The target is a DUF523 domain-containing protein from a Candidatus Bathyarchaeota archaeon.

Target sequence: MSDTFHHAANESAGSPRDRVVILAHCIMNQSTRARWEGGGATRTEGAVEEIITPLLEHGVGIIQMECPEQTLYGNPRPPRSRDDYDTPEFKEKCREIAVRAMQTIENSTPEVIAALGFEGSPSCGVERTTRTIKGSRAESPGEGHLIEALRQEMREKGLDTPIIGVGLREGEMSIALGKLETLLKG

Starting minibinder: NEEEDEEAIKLMLDTVEYYIGKFEELLEELKKSDNPELILKIMGDQADYMIDDLEFLIEIYKKDQ

The two are predicted to dock like this:
Amino acid sequence: MSDTFHHAANESAGSPRDRVVILAHCIMNQSTRARWEGGGATRTEGAVEEIITPLLEHGVGIIQMECPEQTLYGNPRPPRSRDDYDTPEFKEKCREIAVRAMQTIENSTPEVIAALGFEGSPSCGVERTTRTIKGSRAESPGEGHLIEALRQEMREKGLDTPIIGVGLREGEMSIALGKLETLLKG
Amino acid sequence: NEEEDEEAIKLMLDTVEYYIGKFEELLEELKKSDNPELILKIMGDQADYMIDDLEFLIEIYKKDQ
Repeated sequence: MSDTFHHAANESAGSPRDRVVILAHCIMNQSTRARWEGGGATRTEGAVEEIITPLLEHGVGIIQMECPEQTLYGNPRPPRSRDDYDTPEFKEKCREIAVRAMQTIENSTPEVIAALGFEGSPSCGVERTTRTIKGSRAESPGEGHLIEALRQEMREKGLDTPIIGVGLREGEMSIALGKLETLLKG
Repeated sequence: NEEEDEEAIKLMLDTVEYYIGKFEELLEELKKSDNPELILKIMGDQADYMIDDLEFLIEIYKKDQ
């Protein structure tokens, strides 16, 4: 919290900074989230405005990643766990998406200030994902497959870009916003 | 089976370790925060989720015992 208030502005030839974030697909479009039979996700449409609004207000560009779950399994689709998606085909799709996100950056000079994942997701969880244990889906500590692939691609390119988890559990949004605001001020 | 039981126990341990880490982070934020009421509220939310997560894992562990 307090560190968010003391970052010095970056200097570049006396012009505004050219900054982007890499964004899990569903943060911009909740309609792509998996749905229960007979029920729905806690947020089912629109963008996660709490995250998008500050990005737009600060003039930050958005690189929205493809959703590997929707690409391979469609929408609507039943919820699945990280374990259900632990297949060569799904992991290769995640790698391809991460490579494409990195290629977009390599062909420009904008600063990539963060990547944003979506907590609880088997693909996009940053600190929290979903596992299958004894036939039940359980949220658990861990990364989703796409975040894992993105982190690997960043390592291979020598980037230490922060990866922030956006979560809809009470209090998680405040934590993510605090981290993002620190980066936006720096 | 025994392999599934071992996985469930490991997940319980990982879950406890995760929340210990979150509380350590939040404690550091609390020590330097100008808004301690907000940090304490977030800590309370995390404690509620820890209870929910562990109770659910205990139920899963007990399944077919």

Every structure and every statement about binding here comes from computed predictions, not from measurement.

What happens if we swap Q to F at position 46 of the binder and L to S at position 57? The design is predicted to bind far more weakly. Both sit in helix 2, where Q46 only grazes the target's E170 and E172, and L57 its A138. The variant cannot be placed reliably on the target, so contacts cannot tell us which swap does the damage. The starting design remains the baseline.

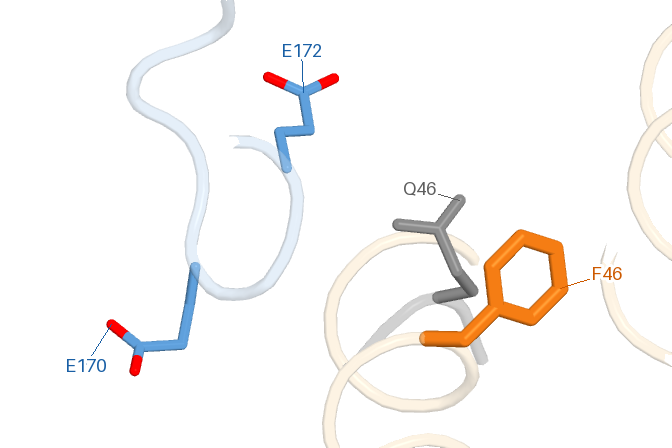
Q to F at position 46, overlaid on the earlier pose, with the old side chain gray, the new one orange and target E170 and E172 blue. Only one of the repeated predictions is pictured each time, with dashes for its possible hydrogen bonds; the description keeps to bonds found in a majority of the models.

How about D to Y at position 5, in helix 1? Predicted binding is about the same. D5 forms a salt bridge with target K134, whereas the tyrosine finds no lasting partner. The binder's E4 takes up a bridge to that lysine, which may compensate. We keep D5.

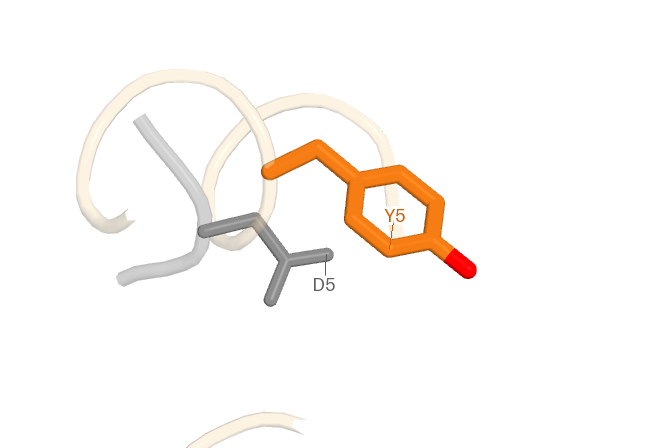
D to Y at position 5, with the old binder overlaid on the new pose and no target residue near enough to draw.

What do you expect from T to I at position 15 with Y to E at position 19? This pair is predicted to impair binding severely, and we discard it. In helix 1, T15 rests against target P141 and Y19 hydrogen-bonds to target R169. Glutamate might seem a natural partner for arginine, but it is shorter than tyrosine and lacks the ring. With no dependable model of the new complex, either swap could be responsible.

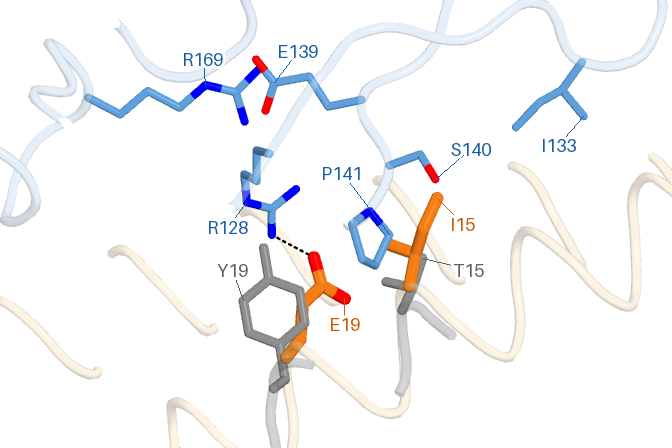
T to I at position 15 and Y to E at position 19, with target residues including P141 and R169.

Suppose we swap only Y to H at position 49, in helix 2? The variant is predicted to bind more tightly and becomes the baseline. Like tyrosine, histidine lies against the target's R169 and E170 and hydrogen-bonds to the E170 backbone. The gains come elsewhere: binder Y18 hydrogen-bonds to target E127, while binder I42 and D45 reach target S174 and G171, respectively. Perhaps the smaller ring lets the helices settle closer.

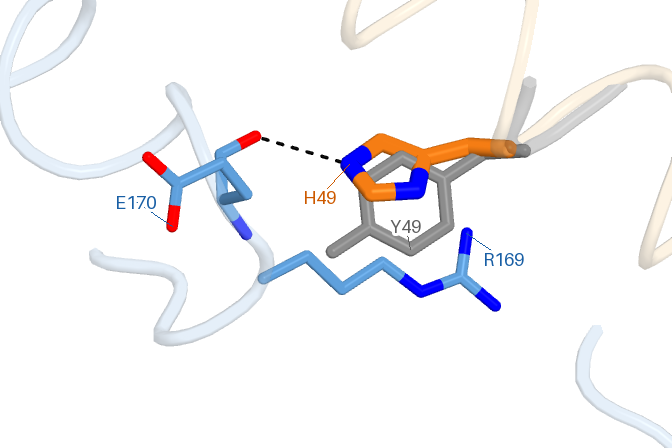
Y to H at position 49, beside target R169 and E170.

With H49 in place, what does I to S at position 42 do? It is expected to reduce affinity sharply. Isoleucine in helix 2 nestles against the target's helical S174 and I175, but serine merely brushes S174, and the hydrogen bond from binder Y18 to target E127 disappears. This patch seems to need nonpolar bulk that serine cannot supply, so I42 stays.

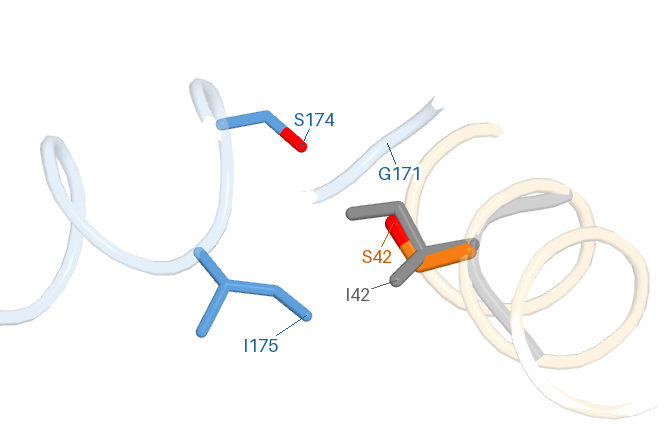
I to S at position 42, with target G171, S174 and I175.

How does the design respond to E to T at position 4 and F to L at position 56? The swaps are predicted to be harmless, but bring no gain and are not kept. T4 touches target K134 as E4 does, and L56 replaces the ring against target A138, suggesting that this contact does not require an aromatic side chain.

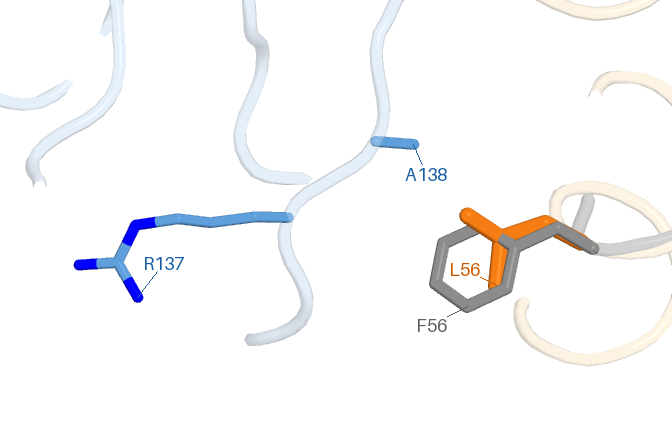
F to L at position 56, near target R137 and A138.

What about I to L at position 42, together with K to I at position 63? This trial is predicted to improve binding, and both swaps enter the baseline. Leucine, equally nonpolar but branched differently, keeps target S174 and I175 and adds G171. In the binder's terminal loop, K63 only skims target S136, whereas I63 makes a backbone hydrogen bond to target K134. Binder E25 also gains a salt bridge to target K179. Either swap, or both, could account for the benefit.

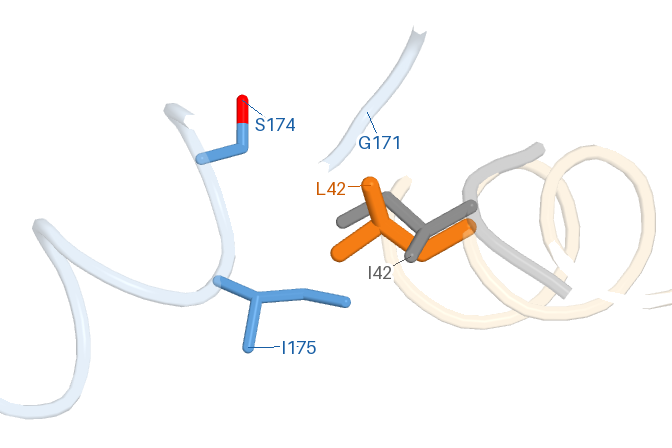
I to L at position 42, with target G171, S174 and I175.

Now take Y to K at position 18 and K to L at position 22: which way does it go? The design is predicted to bind more weakly, so neither is kept. In helix 1, Y18 hydrogen-bonds to target E127 and leans on P141. Lysine there still touches E127, but loses that bond and sits near the target's positive R128 and R169. Position 22 trades a salt bridge with E127 for contact with target I175. Lost polar pairing and charge repulsion plausibly outweigh the new packing.

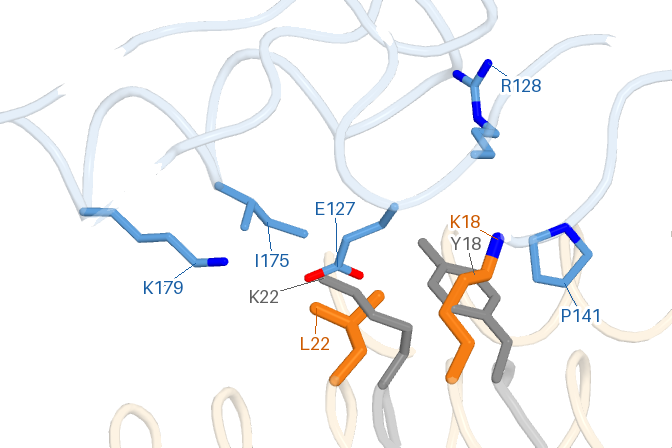
Y to K at position 18 and K to L at position 22, with target E127, R128, P141, I175 and K179.

What follows from L to F at position 27, in helix 1? Expected affinity hardly moves. Neither side chain holds a contact with the target, and although contacts shift elsewhere, the gains and losses appear to cancel. The baseline stands.

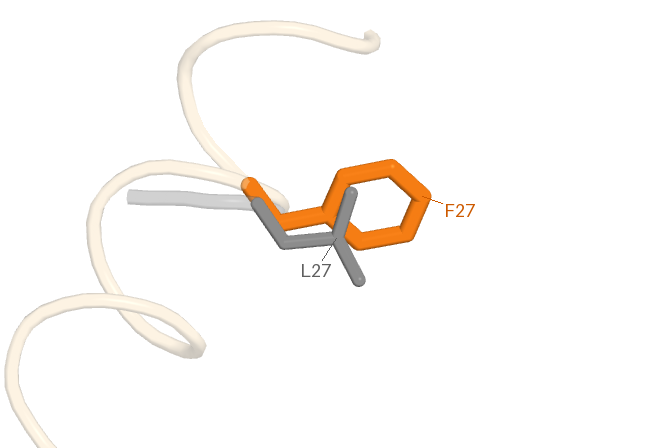
L to F at position 27, with no target residue close enough to show.

And D to E at position 34? This swap is predicted to be neutral and is set aside. It preserves the negative charge in the loop between the binder's helices, where neither residue engages the target.

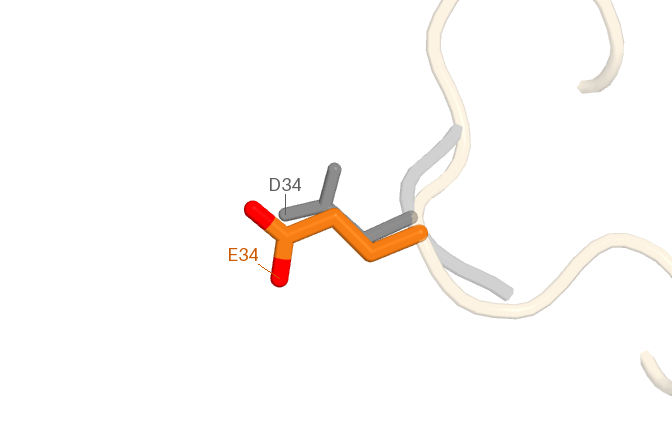
D to E at position 34, with no target residue within drawing range.

Where do L to F at position 26 and I to W at position 60 take us? Together they are predicted to be harmful, and we drop them. F26 meets target I175 just as L26 does. I60 fits against the target's I133, K134 and S136, but tryptophan loses K134, and the backbone hydrogen bonds from binder Y61 and I63 to that lysine go too. The large ring may disturb this end of the interface, though F26 could share the blame, since neighboring E25 loses its bridge to target K179.

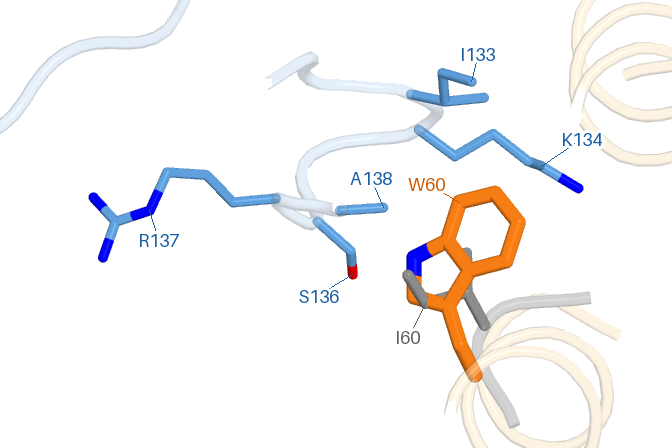
I to W at position 60, with target residues including I133, K134 and S136.

What would you guess for E to L at position 7 with M to I at position 12? These helix 1 swaps are expected to enhance affinity, and both are carried forward. E7 forms a salt bridge with target R131 and lies against I133, while leucine retains only the I133 contact. A nonpolar neighbor may suit that isoleucine better. Still, position 12 has no lasting target contact before or after, and binder E25 loses its bridge to target K179, so the contacts leave the gain partly unexplained.

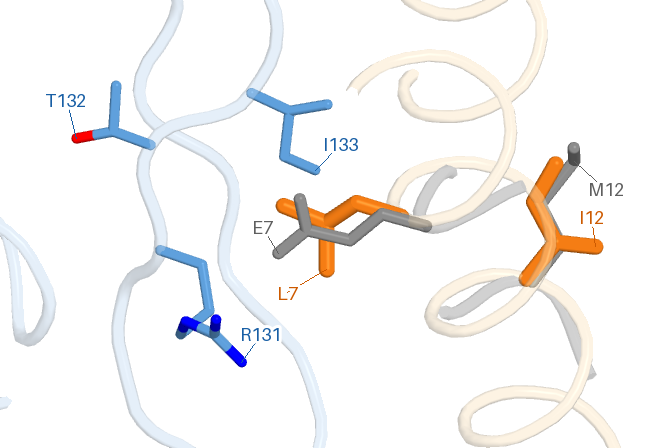
E to L at position 7 and M to I at position 12, with target R131, T132 and I133.

How does L to F at position 38 fare? Predicted binding stays level, and the baseline keeps leucine. The ring reaches from helix 2 to target S174, which L38 does not, but binder L42 loses target I175. One contact seems simply to replace another.

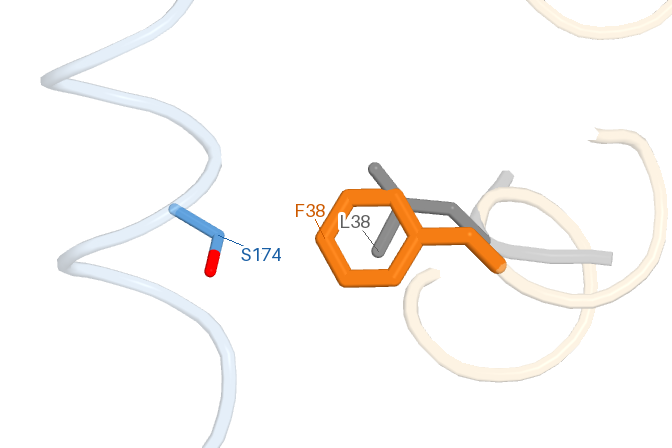
L to F at position 38, beside target S174.

What if L to F at position 38 comes with L to M at position 11? The combination is predicted to be harmless, with no advantage, and is not adopted. F38 again meets target S174. In helix 1, L11 covers the target's R131, I133 and S140, and the similarly nonpolar methionine holds R131 and I133, which is apparently enough here.

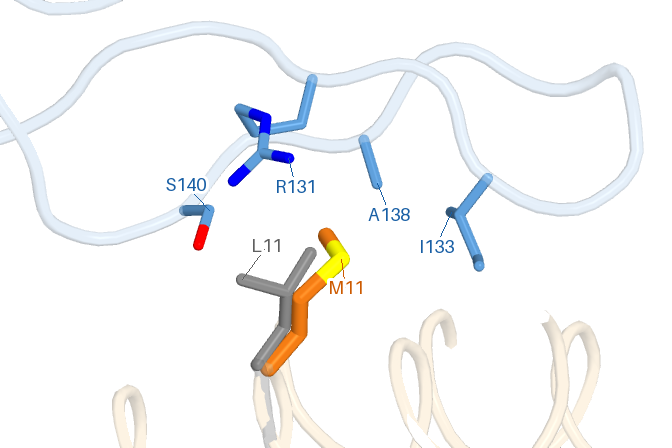
L to M at position 11, with target R131, I133, A138 and S140.

And if L to M at position 11 is paired instead with V to I at position 16? The design is predicted to bind much more weakly and is rejected. V16 has no stable contact with the target, and the variant yields no trustworthy bound arrangement. Because M11 is tolerated alongside F38, suspicion falls on I16 or its combination with M11, perhaps through the binder's internal packing.

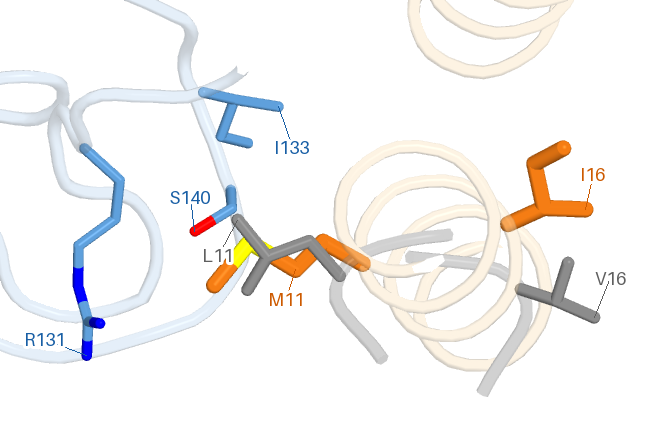
L to M at position 11 and V to I at position 16, with target R131, I133 and S140.

What comes of E to K at position 55 and F to V at position 56? Affinity is expected to be much the same, so the baseline holds. The charge reversal falls at a helix 2 position that does not engage the target. Valine maintains the contact with target A138, and binder L57 joins it there.

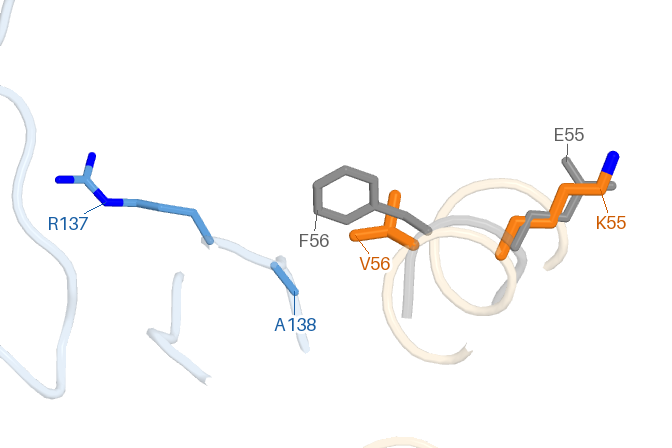
F to V at position 56 and E to K at position 55, with target R137 and A138.

The best design overall therefore carries L7, I12, L42, H49 and I63, and is predicted to bind far more tightly than the start, with a confidently modelled interface.

Final sequence: NEEEDELAIKLILDTVEYYIGKFEELLEELKKSDNPELILKLMGDQADHMIDDLEFLIEIYKIDQ

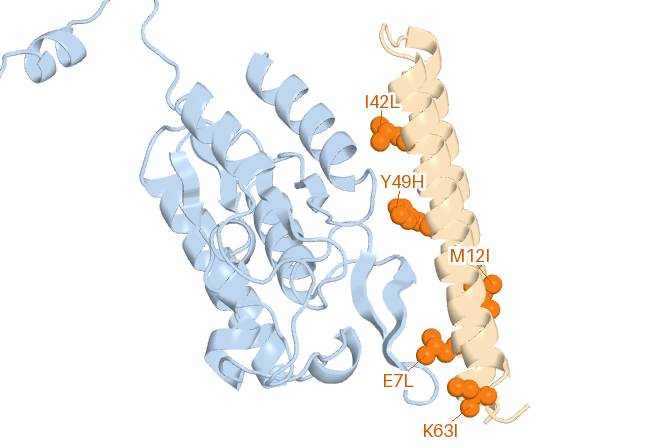
The whole final complex, with the target pale blue, the binder pale orange and side chains that differ from the start as orange spheres.

So what does this target want from a binder? The predictions favor nonpolar side chains at binder positions 7 and 11 against target I133, leucine at 42 against target G171, S174 and I175, and isoleucine at 60 beside target K134, which also takes backbone hydrogen bonds from binder residues 61 and 63. They prefer histidine to tyrosine at 49. The favored design also keeps its polar partners: binder Y18 and K22 for target E127, Y19 and D53 for target R169, and K41 for target E170. Binder position 56 accepts smaller nonpolar residues, and positions 5, 27, 34 and 38 tolerate the swaps tried.

The clearest thing to avoid, by these predictions, is a small polar residue at 42. They also disfavor the binder pairs F46 with S57, I15 with E19, K18 with L22, F26 with W60, and M11 with I16, although no member of those pairs is tested alone.